Q: How does a nanobody grip a surface where small, greasy side chains lie beside charged arginines and the exposed backbone of a strand? That is the problem at this site on an acylphosphatase from the Rhizobium/Agrobacterium group.

The target sequence is: MQAQREIMVIHGRFDPAPFLAWIVRHARKLGLHNEIAHASGDRIELRTEGPDELLSALEMACLLGPIEAWIDTIDRNLVHEHACDPCSPAFSPPPKNAP

The starting nanobody is: QVQLQESGGGLVQAGGSLRLSCAASGSGSIIVLADWDRQAPGKQRELVATIDYNGNADYADSVKGRFTISRDNAKNTVYLQMNSLKPEDTAVYYCNADIYINGRVRPPYWGQGTQVTVSS

This is the structural model for those sequences.
Amino acid sequence: MQAQREIMVIHGRFDPAPFLAWIVRHARKLGLHNEIAHASGDRIELRTEGPDELLSALEMACLLGPIEAWIDTIDRNLVHEHACDPCSPAFSPPPKNAP
Amino acid sequence: QVQLQESGGGLVQAGGSLRLSCAASGSGSIIVLADWDRQAPGKQRELVATIDYNGNADYADSVKGRFTISRDNAKNTVYLQMNSLKPEDTAVYYCNADIYINGRVRPPYWGQGTQVTVSS
């Protein structure tokens, strides 16, 4: 099972704080890395990483979100950014100029 | 700049109670999700309790029934009520939170921690 990096863009009408709490709680339960890059009353942009099956589960949770949130669309886009978050603490670069 | 301020730690006898507080500073900041973690000497940091903006809470099995996490969104503050304390609850307790401010949710901030010591 290979992890994917995606940006999910959620369009609709919602109160950002309660809906963000819903999103963050579900992402944590799924074990997904999740980062909110933008949030307003009509658009939420989240960067997330994990197996596609779990990303799809998060998408479904957002579509079925709290009653006060109205969701028009969710767009999922693959992201090919450099993948340093999981490797930073354990990263040991190779020695330069090894004999 | 957003800061988290923990308070309420101290020394208490087994069976006693303490209430920890975690307040977020910063005009316009909103706690979206907050955790209390703890770390005992020589052990890994563990999640104790979590609460979101909507009031949904989850607890570690080791504290379930004894600890209650709560929030006051008007004060931008999260509380941990710790009852029936045991010596194994001795640890530094850390608050961390996802903060919504200026259209973004920042990575969790961590406080300096507050020491809780439970004597037998």

A: It has to cover the nonpolar parts while finding partners for the polar ones. Here its binding loops, CDR1, CDR2 and CDR3, meet a target helix running from Pro16 to Arg28 and a strand from Glu35 to Ser40. Numbering is sequential along each chain, with no antibody scheme. All structures and binding effects here are computed, not measured. Each round is compared with the current lead, initially the starting nanobody.

Q: D58L: keep or toss, binding-wise?

A: Toss; predicted binding is far worse. Asp58 in the binder's CDR2 forms a salt bridge with target Arg25. Leucine has no charge to offer the arginine, which probably explains why the variant cannot be placed reliably on the target.

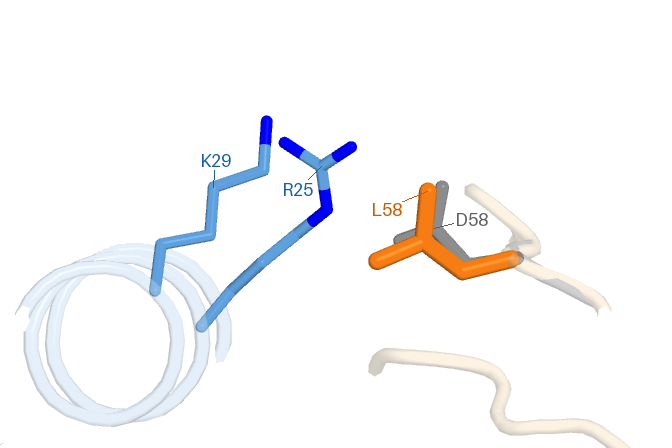
D58L near target Arg25 and Lys29, with the old side chain gray, the new one orange and target residues blue. Only one of the repeated predictions is pictured each time, with dashes for its possible hydrogen bonds; the text follows the consensus of the predictions, so the two can differ.

Q: Say whether V105P raises binding.

A: It doesn't; it lowers predicted binding sharply. Val105 in CDR3 rests against target Leu20 and Ile36, bridging helix and strand. With proline, no dependable binding geometry emerges. Its ring restricts the backbone and removes an amide hydrogen, which may be awkward beside a strand edge.

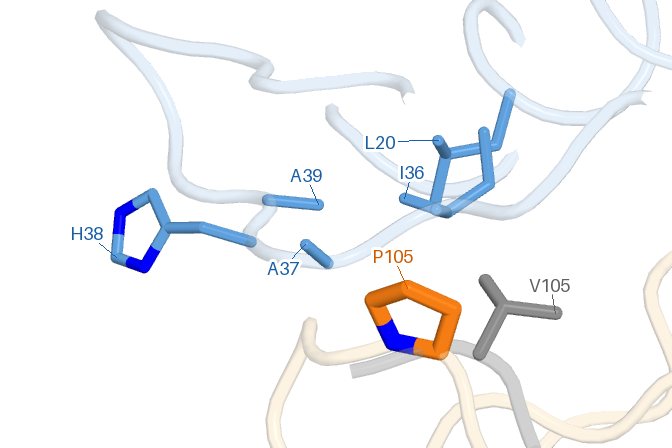
V105P beside target Leu20 and Ile36 through Ala39.

Q: How does D58N change affinity for the target?

A: It probably lowers it greatly, and the modelled placement is again uncertain. Asparagine keeps roughly the shape of the binder's aspartate and can hydrogen bond, but it is neutral. Together with the leucine result, this suggests that target Arg25 needs the negative charge itself.

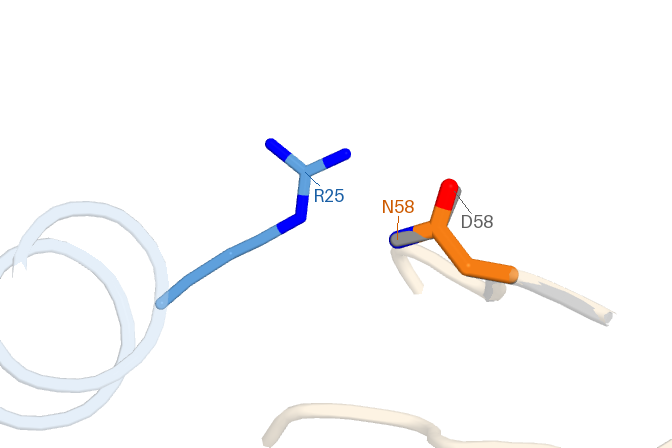
D58N near target Arg25.

Q: Does L33F make the binder stick better?

A: No, it is predicted to bind much worse. Leu33 in CDR1 lies against target Val24 and Arg28. Phenylalanine is also hydrophobic, but its broad, rigid ring may not fit there. The variant has no trustworthy pose in which to check that.

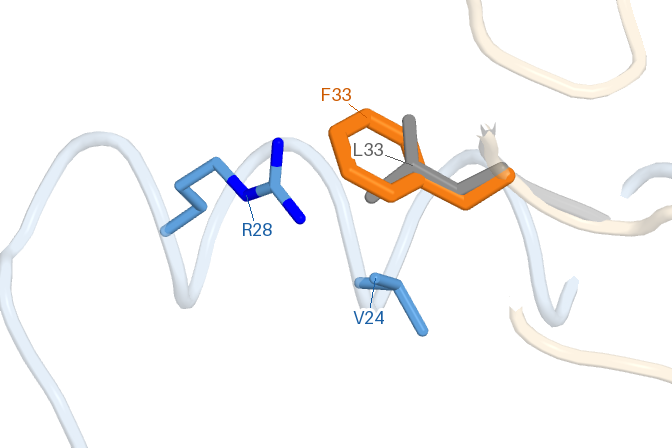
L33F beside target Val24 and Arg28.

Q: I30V/L33Q/R104D: keep or toss?

A: Toss; computed binding falls steeply, with no clear docking arrangement. In CDR1, the mutations shorten Ile30, which touches target Ala17, and put a polar amide next to target Val24. In CDR3, they reverse the charge of Arg104, which only grazes target Ile36 and Ala37. The blame cannot be divided among them.

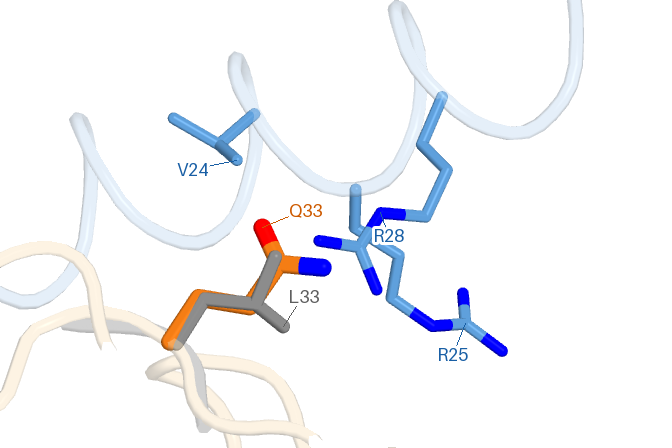
L33Q beside target Val24, Arg25 and Arg28.

Q: Say whether Y53M raises binding.

A: It doesn't; the prediction is far worse. Tyr53 in CDR2 covers target Ala17 and Pro18. Aromatic rings sit well against proline, and flexible methionine probably cannot replace that flat face. Where this variant would bind is unresolved.

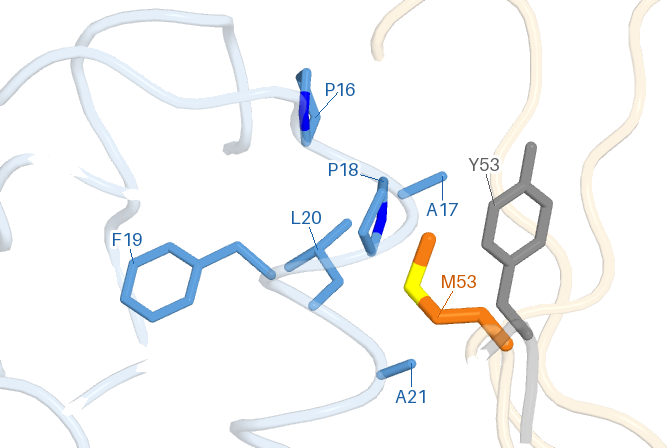
Y53M beside target residues Pro16 through Ala21.

Q: How does G103Y change affinity?

A: It probably raises it. Gly103 in CDR3 makes a backbone-to-backbone hydrogen bond with target Ala39. Tyrosine preserves that bond and adds a side chain that leans on target His38 and Ser40. The gain plausibly comes from covering strand surface that glycine leaves bare. This variant becomes the current lead.

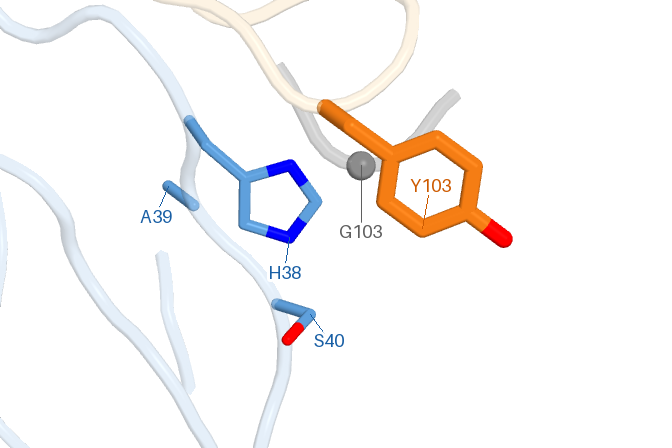
G103Y beside target His38, Ala39 and Ser40.

Q: Does V32I make the binder stick better?

A: Yes, predicted binding improves. Val32 in CDR1 touches target Leu20 and Ala21. Isoleucine, one carbon larger, also reaches Ala17 and Val24, apparently filling out the nonpolar face of the helix. Elsewhere, binder Val105 gains a backbone hydrogen bond with target Ile36. V32I joins G103Y in the current lead.

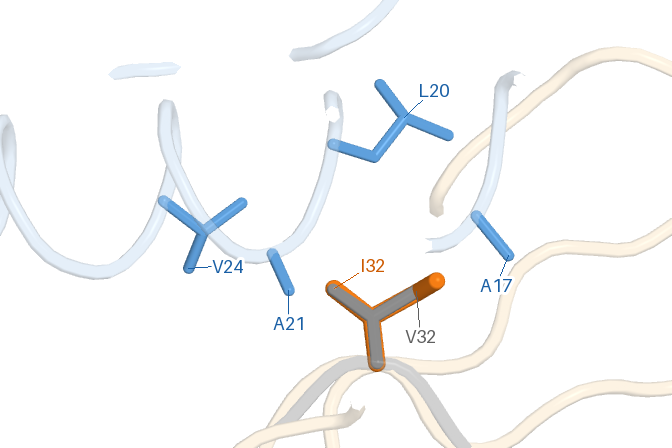
V32I among target Ala17, Leu20, Ala21 and Val24.

Q: Y103L: keep or toss?

A: Either; predicted binding is about the same, so the lead keeps its tyrosine. Leucine in this CDR3 position retains the contact with target His38 and the backbone bond to Ala39, but loses Ser40. Binder Asp35 also picks up a salt bridge with target Lys96. An aromatic ring seems optional here.

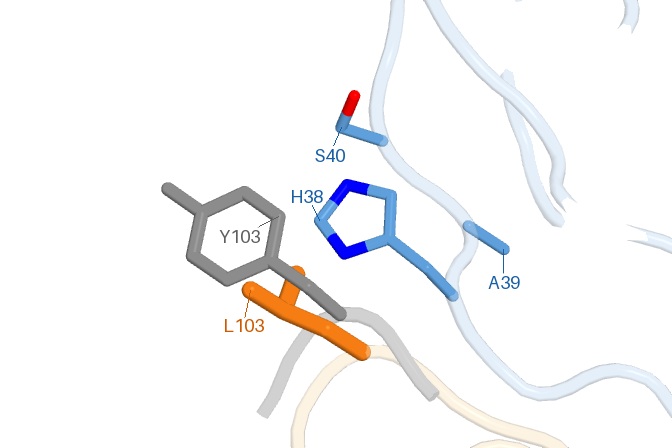
Y103L beside target His38, Ala39 and Ser40.

Q: Say whether V105L raises binding.

A: It doesn't; computed binding is essentially flat, and valine stays. The binder shifts on the target, and Leu105 still touches target Ile36 while losing Leu20 and the backbone bond to Ile36. The contacts don't explain why those losses are tolerated, but the position accepts leucine far more readily than proline.

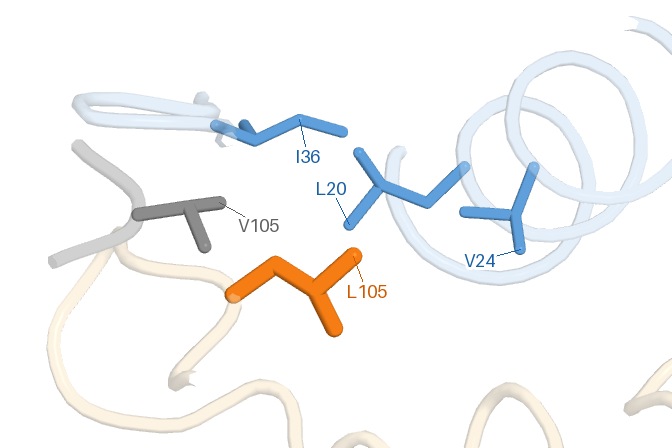
V105L near target Leu20, Val24 and Ile36.

Q: How does N96L change affinity?

A: It probably leaves it about unchanged. Binder position 96, at the base of CDR3, has no persistent contact with the target as either asparagine or leucine. Extra hydrophobicity presumably earns little with nothing to cover, and the mutation is not carried forward.

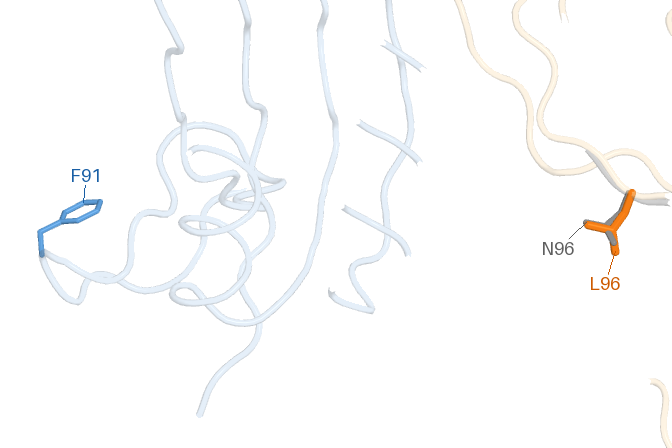
N96L with target Phe91.

Q: Does P107L make the binder stick better?

A: No, predicted binding is worse, so the lead stands. Neither proline nor leucine at this CDR3 position touches the target consistently, so contacts offer no explanation. An indirect effect on the loop's shape is possible.

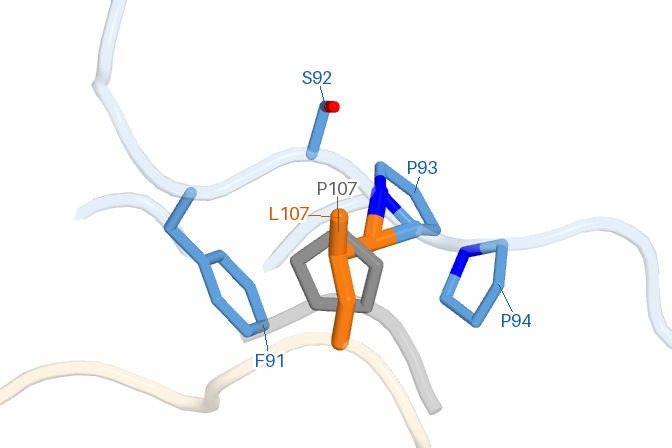
P107L with target Phe91, Ser92, Pro93 and Pro94.

Q: L33I/D35Y/Y53V: keep or toss?

A: Toss; binding is expected to be far worse. In CDR1, Ile33 holds target Val24 but loses Arg28, while Tyr35 trades aspartate's salt bridge to Arg28 for a hydrogen bond and side-chain contact. In CDR2, Val53 only brushes the Ala17 and Pro18 patch that tyrosine covers.

The binder shifts, its Asp52 gains a salt bridge with target Arg25, and its Val105 loses the backbone bond to Ile36. Lost charge pairing and poorer coverage may both matter, but no mutation can be singled out.

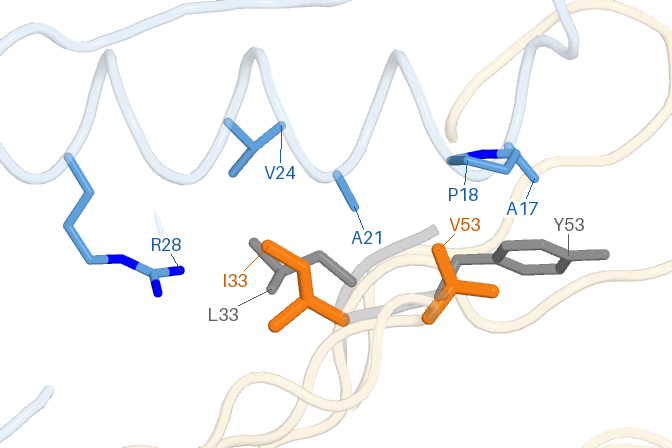
L33I and Y53V near target Ala17, Pro18, Ala21, Val24 and Arg28.

Q: Say whether L33M/N102D/P107G raises binding.

A: It does, according to the prediction, and all three mutations enter the current lead. Met33 in CDR1 keeps leucine's contacts with target Val24 and Arg28 and adds Arg25. A slender, flexible chain may suit the arginines' hydrocarbon stems.

CDR3 positions 102 and 107 make no lasting target contact before or after, yet nearby Arg104 gains a salt bridge with target Glu35, perhaps because the loop adjusts. The credit belongs to the set.

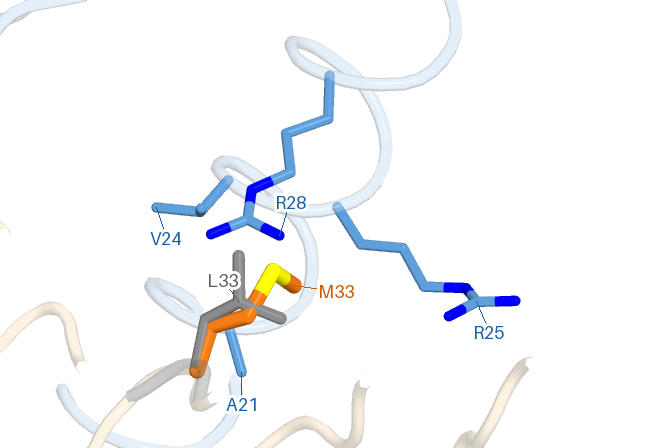
L33M among target Ala21, Val24, Arg25 and Arg28.

Q: How does D98W/Y100K/R104L change affinity?

A: It probably lowers it drastically, leaving no credible pose. All three lie in CDR3. Asp98, which just skims target Val24 and Arg28, becomes bulky. Tyr100, which covers target Pro16, Leu20 and Ala39 and hydrogen bonds to the Ala39 backbone, becomes charged. Leu104 cannot pair with target Glu35. Any of these could do the damage.

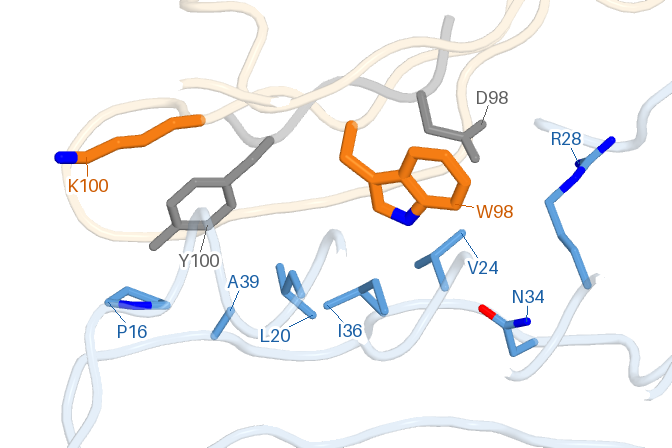
D98W and Y100K near target Pro16, Leu20, Val24, Arg28, Ile36 and Ala39.

Q: Does I32F make the binder stick better?

A: No, modelled binding is much worse, and the binder finds no convincing placement. In the current lead, Ile32 of CDR1 nestles against target Ala17, Leu20 and Ala21. The space apparently accommodates the small step from valine to isoleucine, but not a phenyl ring.

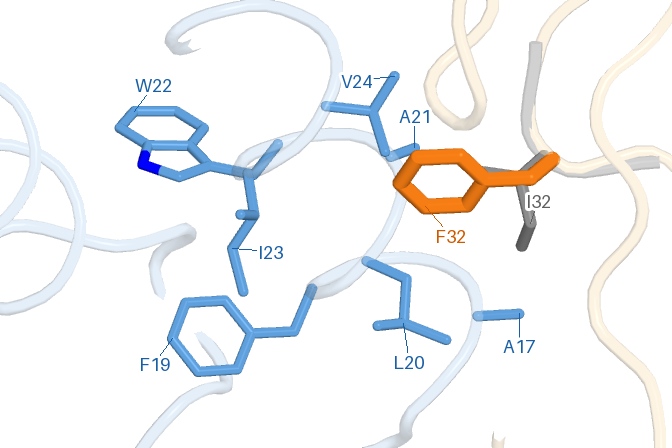
I32F beside the target helix, including Ala17, Leu20, Ala21 and Val24.

Q: N54Y: keep or toss?

A: Toss; predicted binding drops a long way. Like asparagine, tyrosine at this CDR2 position touches target Pro18 and hydrogen bonds to its backbone. It also reaches Ala21, as binder Tyr53 now does.

However, binder Asp52 loses Ala21, Asn56 loses Arg25, and the salt bridge from Asp58 to Arg25 breaks. The ring seems to win local contact by pushing the rest of CDR2 out of position.

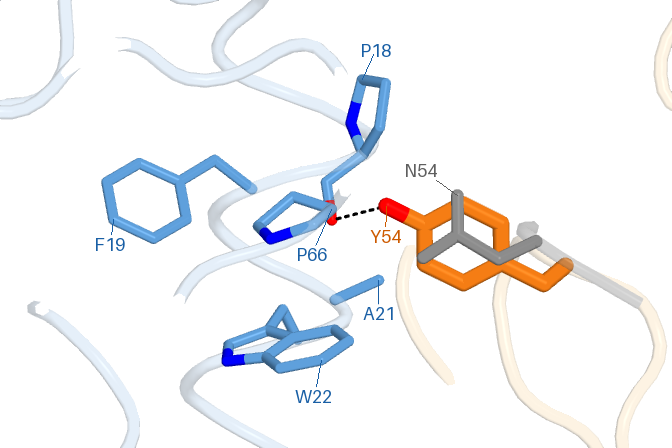
N54Y near target Pro18, Ala21 and Trp22.

Q: Say whether Y103L raises binding on the lead that now includes Met33.

A: It doesn't; predicted binding is again about level, and tyrosine stays. Leucine keeps target His38 and the backbone bond to Ala39 while giving up Ser40. This time the salt bridge from binder Arg104 to target Glu35 also disappears, which suggests that it is not essential.

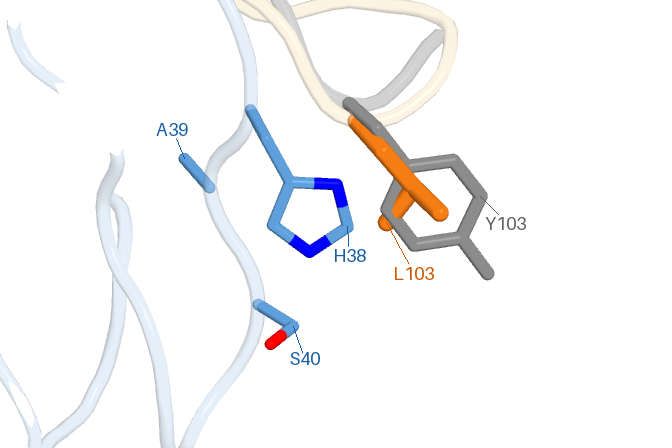
Y103L next to target His38, Ala39 and Ser40.

Q: How does D58N/D98T/R104Y change affinity?

A: It probably lowers it, so the lead is unchanged. Asn58 in CDR2 loses the salt bridge to target Arg25. In CDR3, Thr98 gives up faint contacts with target Val24 and Arg28, and Tyr104 rests on Ala37 instead of pairing with Glu35. The earlier result for D58N alone makes it a suspect, although this combination doesn't isolate it.

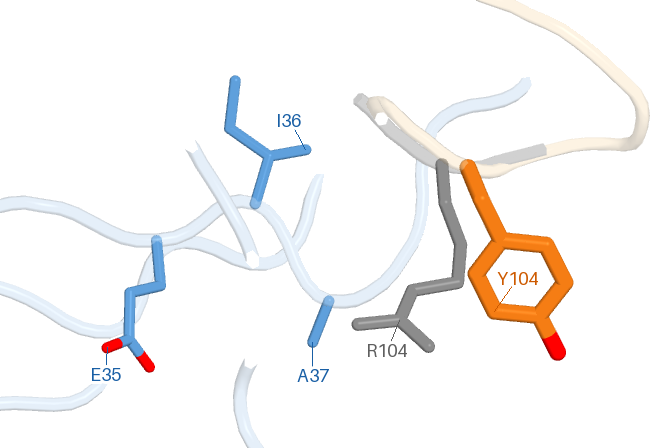
R104Y beside target Glu35, Ile36 and Ala37.

Q: Which design comes out best overall?

A: The one carrying V32I/L33M/N102D/G103Y/P107G. It is predicted to bind far better than the starting nanobody, with a confidently modelled interface.

Its sequence is: QVQLQESGGGLVQAGGSLRLSCAASGSGSIIIMADWDRQAPGKQRELVATIDYNGNADYADSVKGRFTISRDNAKNTVYLQMNSLKPEDTAVYYCNADIYIDYRVRGPYWGQGTQVTVSS

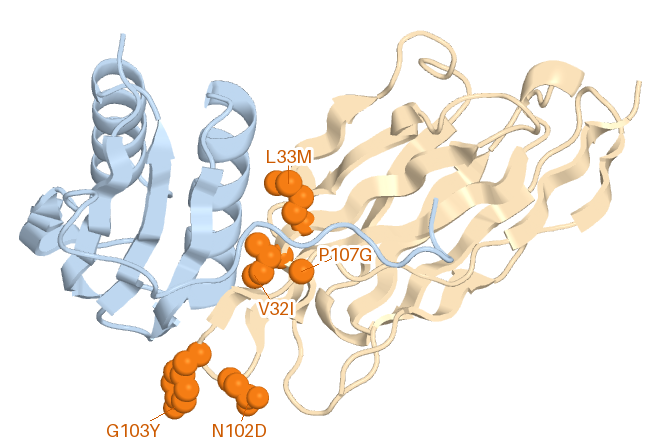
The whole final complex, with the target pale blue, the binder pale orange and side chains that differ from the start as orange spheres.

Q: What does this target want from a binder?

A: On the helix, the predictions favor closely fitted nonpolar side chains: isoleucine at binder position 32, methionine or leucine at 33, and tyrosine at 53 over target Ala17 and Pro18. They favor acidic partners for the arginines, most clearly binder Asp58 for Arg25. Binder Asp35 pairs with Arg28, though it is never changed alone.

Along the strand, they favor tyrosine or leucine at binder position 103, covering target His38 while the backbone bonds to Ala39, and valine or leucine at 105 against Ile36. Binder Tyr100 spans helix and strand, and framework Tyr94 and Trp110 meet the target's proline-rich tail, but their individual contributions are untested.

The predictions argue against neutralizing Asp58, placing phenylalanine at 32 or 33, replacing Asn54 with tyrosine, and putting proline at 105 or leucine at 107. An added contact appears most useful when it leaves the surrounding ones in place.